Side-chain swaps in a minibinder against ribosome-binding factor A

The target was ribosome-binding factor A from a gammaproteobacterium: MPKEFGRHERIAGSVQRGLAQLLSSEVNDPRVAGLTVTEVRVSSDCRHANVFVTKMTKATDQDIEDILEGIGRASGFLRSRLAKAMDLRRCPELHFEYDYNVQRASDLTALIDSVQPAEPESDG

The starting design was an 81-residue minibinder: QPLSEAELLRARYKRIFKRAAEVLEKLAPKLNKERREKAKELRKAVKELIKNGRLREFGKLFDQLIELFKEVKAELAKRRQ

Co-folded model of the target and the binder:
């Protein structure tokens, strides 16, 4: 029996892939350049999408403010281009949030390094 | 075929979680009973999250591991006195 995804889950996947392509190819704003879409959640009525974005490198609080302002200003353009690319009669409204996991990963790595035994293990 | 940026982050996070679990395993004999039990619980959580977790769910595990490693660091620092 094939697994049934809800409509909002299928739209979330399409939004994530479409935004990744648009951000890489069609946005010139340096505040938005280089953003990665890490997750998209679409409301059950498919009217709203929460879009989580991050930089692949460490960002300051000011960098994050600038990112959210820039992508917020681009949201109408992105939604319009996304609707055309997805061939949807109604594309969800996009609400952007910053994903702090790159920072968390850096913090954890530093803590592990600080307590690691003298002989580090490799994968293998 | 190159991995997407989101896939690259997932792989990076999984590698960090695996490393955290391995270090906790090696340090377990040096930890008090309470921290050994926490480390065991989080090592199980790492295995489950690596298999089935979404990127957003990684944040909770990051926070729990960060807190545990802070406690471990403080405990080991006391032993050096």
């Amino acid at each position: 029996m094939p697994k049934e995804f809800g409509r909002h889950e299928r739209i979330a996947g399409s939004v994530q892939r479409g935004l990744a392509q648009l951000l890489s190819s069609e946005v010139n704003d340096p505040r938005v350049a280089g953003l990665t879409v890490t997750e998209v959640r679409v409301s059950s009525d498919c009217r709203h999408a929460n879009v989580f974005v991050t930089k692949m490198t460490k960002a300051t609080d000011q960098d994050i403010e600038d990112i959210l302002e820039g992508i917020g200003r681009a949201s109408g353009f992105l939604r319009s281009r996304l609707a055309k690319a997805m061939d949807l009669r109604r594309c969800p409204e996009l609400h952007f949030e910053y994903d702090y996991n790159v920072q968390r990963a850096s913090d954890l790595t530093a803590l592990i390094d600080s307590v690691q035994p003298a002989e580090p293990e490799s994968d293998g | 075929q190159p991995l997407s940026e989101a896939e690259l982050l997932r792989a990076r996070y999984k590698r960090i979680f695996k490393r955290a679990a391995e270090v906790l395993e090696k340090l377990a004999p040096k930890l008090n009973k309470e921290r050994r039990e926490k480390a065991k619980e989080l090592r199980k959580a790492v295995k489950e999250l690596i298999k089935n977790g979404r990127l957003r769910e990684f944040g909770k595990l990051f926070d729990q591991l960060i807190e545990l490693f802070k406690e471990v660091k403080a405990e080991l620092a006391k032993r050096r006195q």

The binder's first and third helices lay along a target helix running from Asn101 to Val115, which offered nonpolar side chains such as Leu108 and Ile112 alongside charged Arg104 and Asp113. The site continued onto target strands bearing Thr36, Thr38, Glu39 and Phe52, and a loop bearing Met56. All structures and outcomes here were computed, and none was measured in a laboratory. Each candidate was compared with the current lead, initially the starting design.

The first candidate, D63N in helix 3, left predicted binding about the same. Asp63 had formed a salt bridge with the target's Arg104, and neutral Asn hydrogen-bonded to it instead, suggesting that the charge was dispensable.

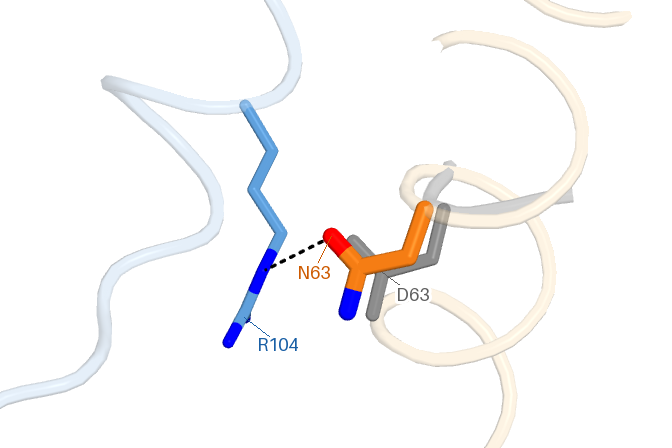
D63N beside the target's Arg104, with the old side chain gray, the new one orange and target residues blue, as in all close-ups. The close-ups each come from a single predicted structure, whose polar contacts are dashed; only those that persist from model to model count as bonds in the text.

A20M, in helix 1, was predicted to weaken binding. Both Ala and Met touched the target's Ile112, so the longer side chain found no new partner, while the binder's Arg19 lost its hydrogen bond to the target's Gln116. The space may have suited only a small residue.

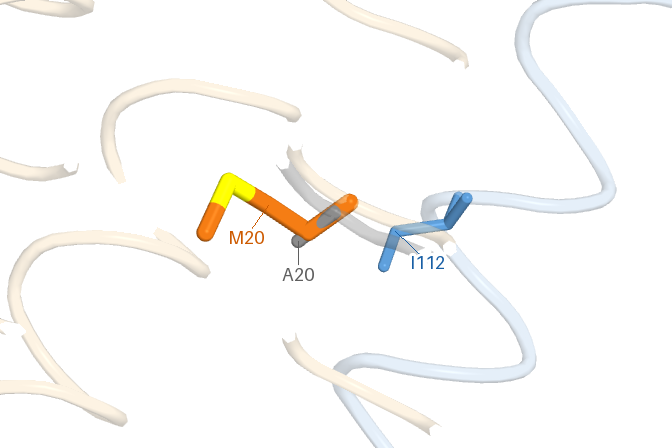
A20M with the target's Ile112.

The predicted effect of L9E, also in helix 1, was negative. Leu9 had rested against the target's Met56 and Val102, whereas Glu only grazed Val102. A carboxylate prefers water and was probably a poor match for this nonpolar patch.

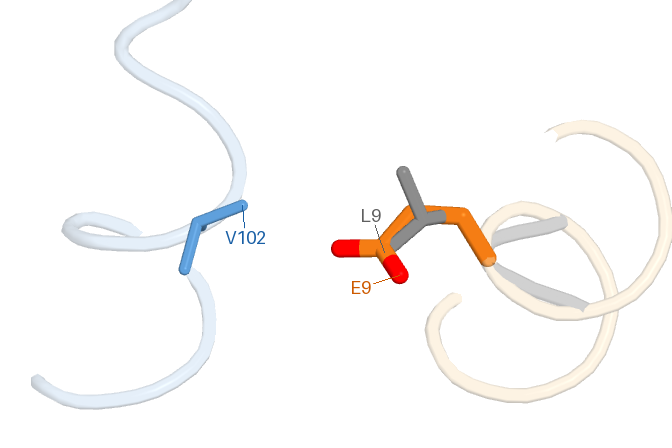
L9E with the target's Val102, the old binder overlaid on the new pose.

With I66L in helix 3, predicted binding hardly changed. Ile had touched the target's Arg104, Leu108 and Leu111, while Leu met Asp107 and Leu108. Moving the branch point apparently traded one adequate fit for another.

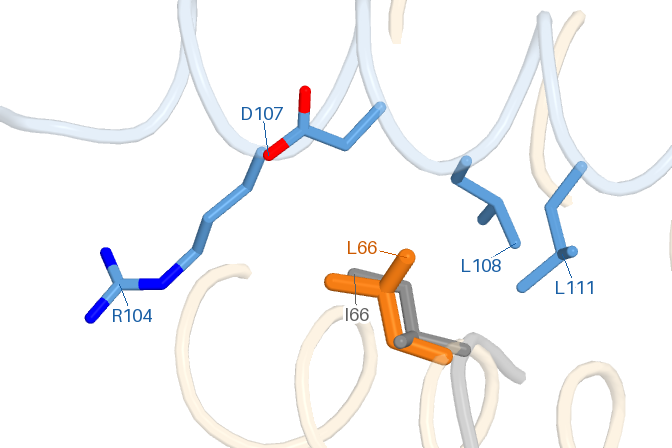
I66L among the target's Arg104, Asp107, Leu108 and Leu111.

E5P, near the start of helix 1, was predicted to strengthen binding. Glu5 had hydrogen-bonded to the target's Thr36. Pro gave up that bond but lay against both Thr36 and Met56, and the binder's Arg12 gained a hydrogen bond to the Met56 backbone. Proline is well tolerated in a helix's first turn, and its ring plausibly extended the nonpolar contact made by the binder's Leu9. This candidate became the current lead, and later ones inherited Pro5.

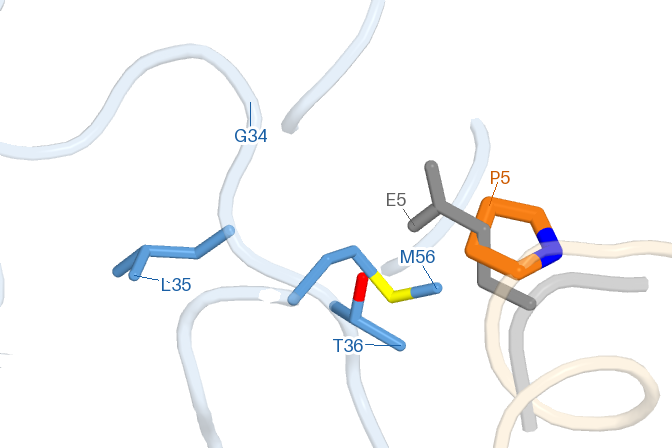
E5P near the target's Gly34, Leu35, Thr36 and Met56.

R19H, in helix 1, had no clear predicted effect. His kept the contact with the target's Ile112 but lost the salt bridge to Asp113 and the hydrogen bond to Gln116. Such polar links compete with water, which may explain their small net worth.

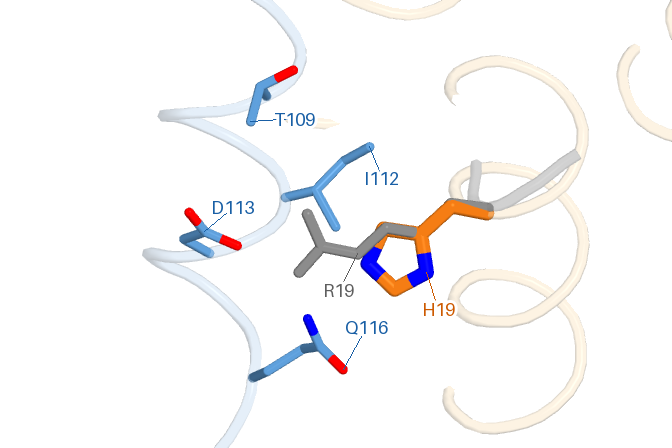
R19H with the target's Thr109, Ile112, Asp113 and Gln116.

The predicted effect of F69Y, in helix 3, was neutral. Like Phe, Tyr covered the target's Leu108, Leu111, Ile112 and Val115, and its added hydroxyl found no bonding partner.

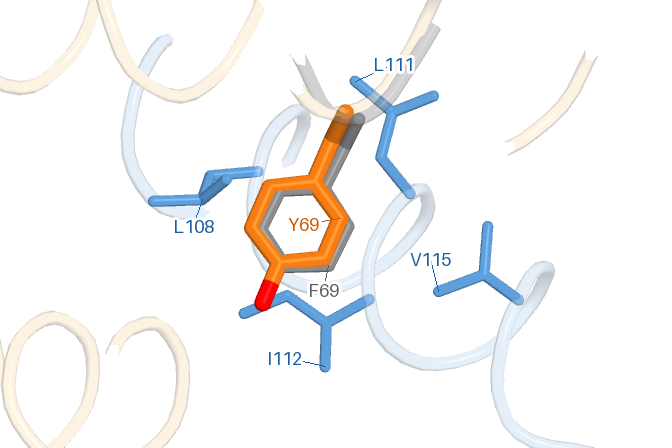
F69Y with the target's Leu108, Leu111, Ile112 and Val115.

V23H, in helix 1, left predicted binding much as it was. Val had touched the target's Ile112 and Gln116. His reached Ile112, Val115 and Pro117 and hydrogen-bonded to the Ile112 backbone. The cost of partly burying a polar ring may have offset these gains.

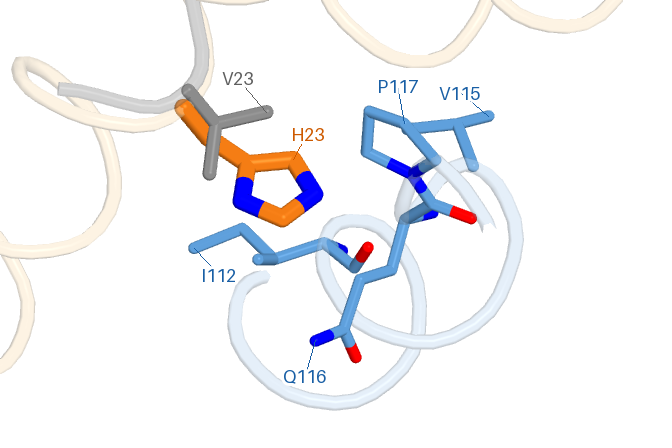
V23H with the target's Ile112, Val115, Gln116 and Pro117.

I66R made little predicted difference. Arg retained the target's Leu111 but let go of Arg104 and Leu108. Together with the Leu result, this suggested that binder position 66 did not depend on a particular fit.

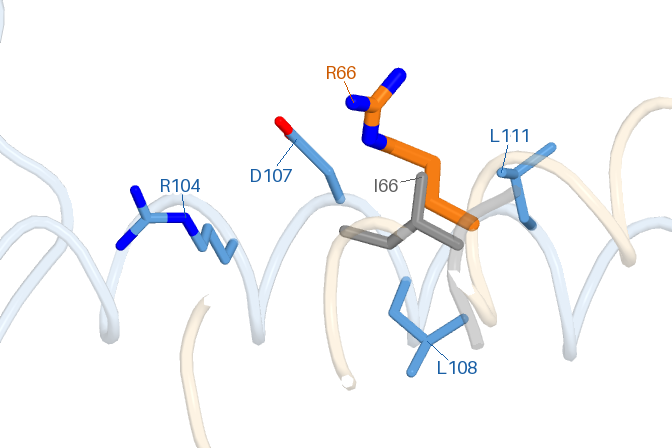
I66R among the target's Arg104, Asp107, Leu108 and Leu111.

For L76E, late in helix 3, the predicted effect was negligible. Leu76 had only brushed the target's Val115 in the current lead, and Glu made no lasting contact, so there was probably little to lose.

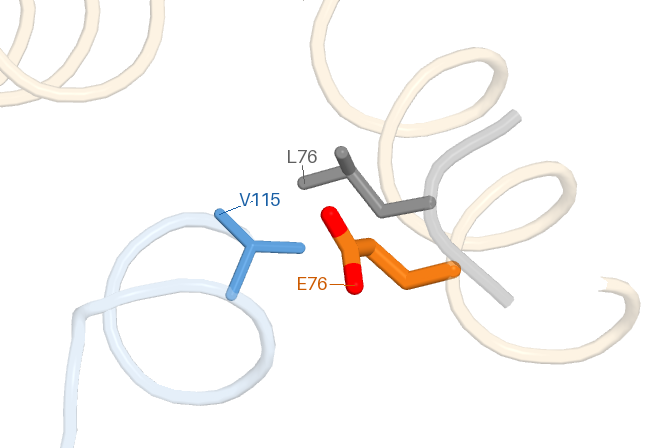
L76E near the target's Val115.

L9D was predicted to weaken binding greatly. Leu9 had lain against the target's Met56, but Asp only skimmed it and Thr38. The binder's Pro5 and Arg12 lost their hold on Met56 as well. As with Glu, an acid here seemed to unsettle the neighboring contacts along with its own.

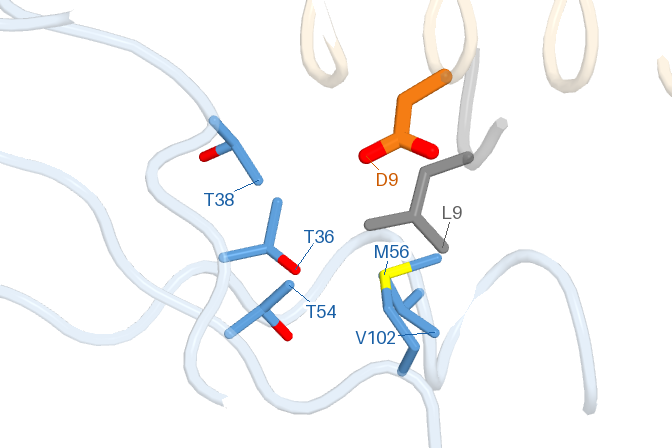
L9D with the target's Thr36, Thr38, Thr54, Met56 and Val102.

The predicted effect of I16F, in helix 1, was strongly negative. Ile16 had fitted against the target's Ala105 and Leu108. Phe kept only Ala105, and the binder's Pro5 parted from the target's Met56. The rigid ring was probably too bulky for this spot and may have shifted the helix.

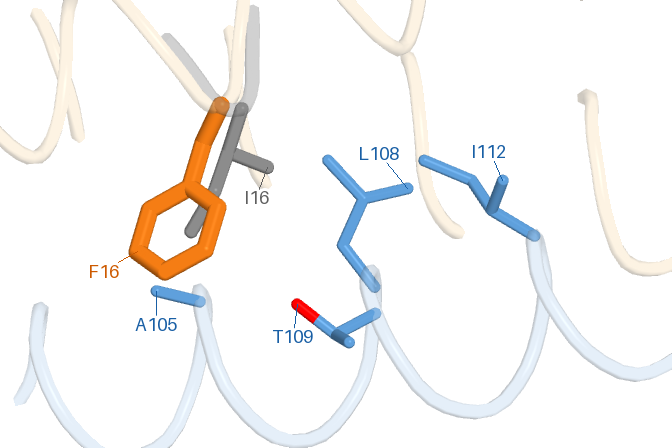
I16F with the target's Ala105, Leu108, Thr109 and Ile112.

K26Q, in helix 1, produced no appreciable change in predicted binding. Neither Lys nor Gln held a persistent contact with the target, consistent with a position outside the interface.

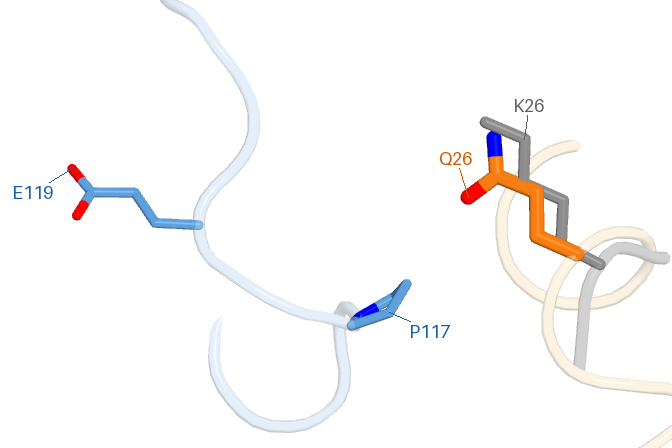
K26Q near the target's Pro117 and Glu119.

F62I, in helix 3, was predicted to weaken binding sharply. Phe62 had spanned the target's Asn101, Arg104, Ala105 and Leu108, and Ile fell short of Leu108. The binder's Phe69 also lost Leu108, while its Pro5 and Arg12 lost the target's Met56. Being nonpolar was apparently not enough without the ring's reach and flat shape.

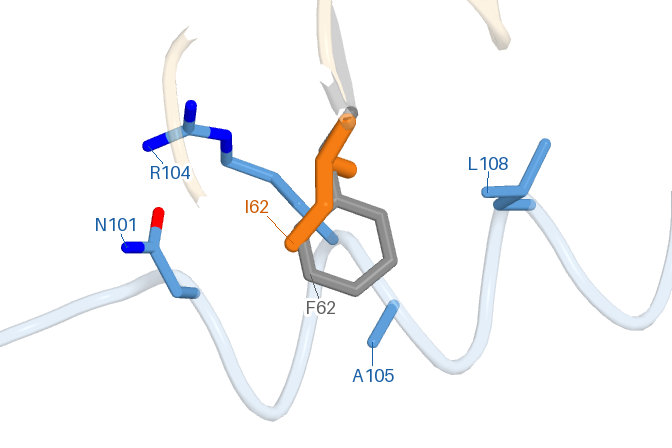
F62I with the target's Asn101, Arg104, Ala105 and Leu108.

Predicted binding held roughly steady with F69V. Val kept the target's Leu111 and Val115 but no longer reached Leu108 or Ile112. Other binder residues also covered those two, which may be why this ring could be spared.

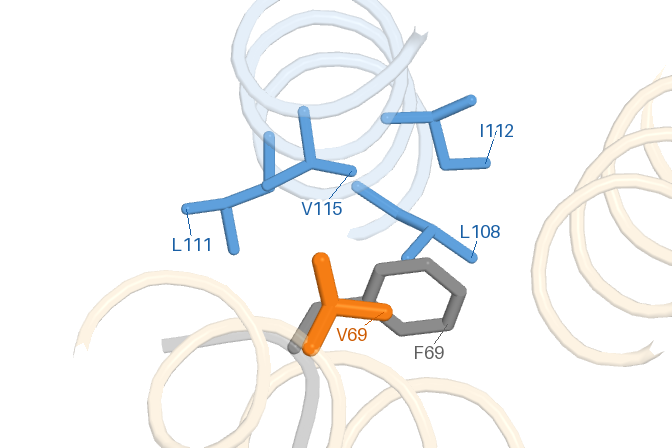
F69V with the target's Leu108, Leu111, Ile112 and Val115.

G59D, in helix 3, was predicted to bind about as well as the current lead. Gly had scarcely met the target's Asn101 and Arg104. Asp leaned against Arg104 but formed no salt bridge, despite the opposite charges.

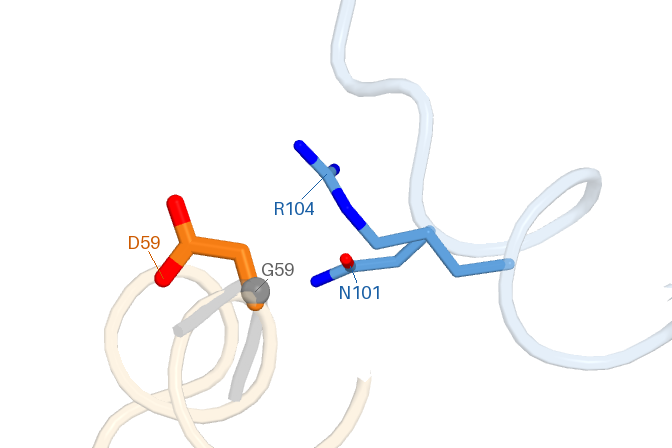
G59D with the target's Asn101 and Arg104.

L27S, in helix 1, had little predicted effect. Leu had contacted the target's Val115 and Pro117, whereas small, polar Ser just grazed Val115. Packing at this end of the site seemed to count for little.

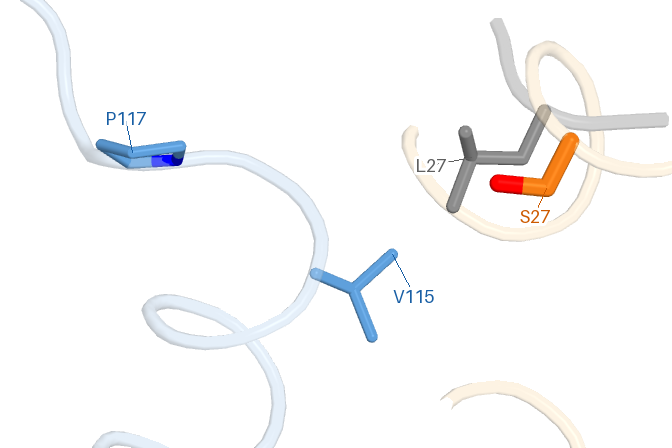
L27S with the target's Val115 and Pro117.

L55V, at the start of helix 3, was predicted to strengthen binding. In the current lead, Leu55 had touched only the target's Thr38. Val nestled against Thr38, Glu39, Phe52 and Asp99, and its backbone hydrogen-bonded to Glu39 and Asn101. The binder's Arg12 also moved from the target's Met56 to Ser106. The shorter side chain may have let the binder settle closer to the strands, and the swap was kept.

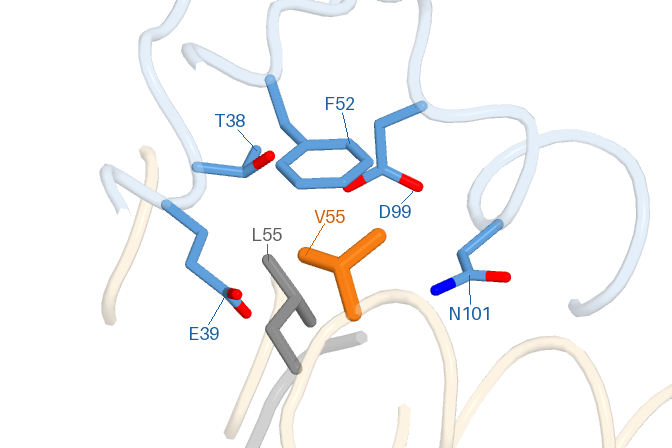
L55V with the target's Thr38, Glu39, Phe52, Asp99 and Asn101, the old binder overlaid on the new pose.

The best design overall was thus E5P/L55V, with a confidently modelled interface and predicted binding far stronger than at the start: QPLSPAELLRARYKRIFKRAAEVLEKLAPKLNKERREKAKELRKAVKELIKNGRVREFGKLFDQLIELFKEVKAELAKRRQ

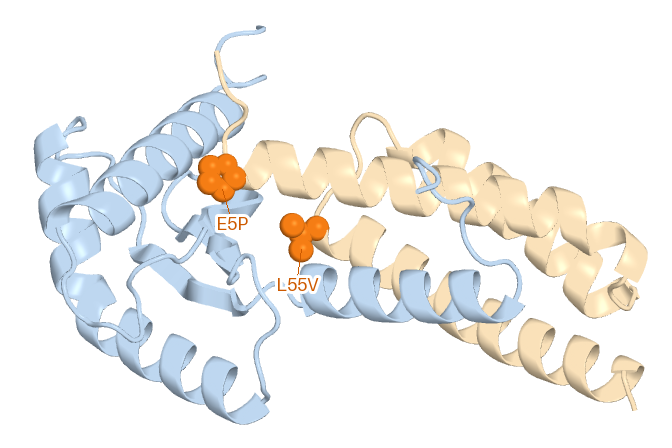
The whole final complex, with the target pale blue, the binder pale orange and the side chains that differ from the start as orange spheres.

Taken together, the predictions favored a close nonpolar fit on the near part of the target's helix and the adjoining strands and loop. Binder position 62 favored aromatic Phe and position 16 branched, aliphatic Ile, both meeting the target's Ala105 and Leu108. Position 9 favored Leu against the target's Met56 and Val102, with Pro5 beside it on Thr36 and Met56. Position 55 favored compact Val near the target's Thr38 and Phe52, with its backbone able to form hydrogen bonds.

The predictions argued against acids at binder position 9, a bulky ring at 16, a long side chain at 20 and trading the ring at 62 for Ile. They were indifferent to losing the salt bridge at 19 or 63, and to the swaps tried at 23, 26, 27, 59, 66, 69 and 76, though each was tested singly. Around the target's Leu111 to Pro117 they allowed considerable variety, while around Met56, Ala105 and Leu108 they favored side chains of closely matched size and shape.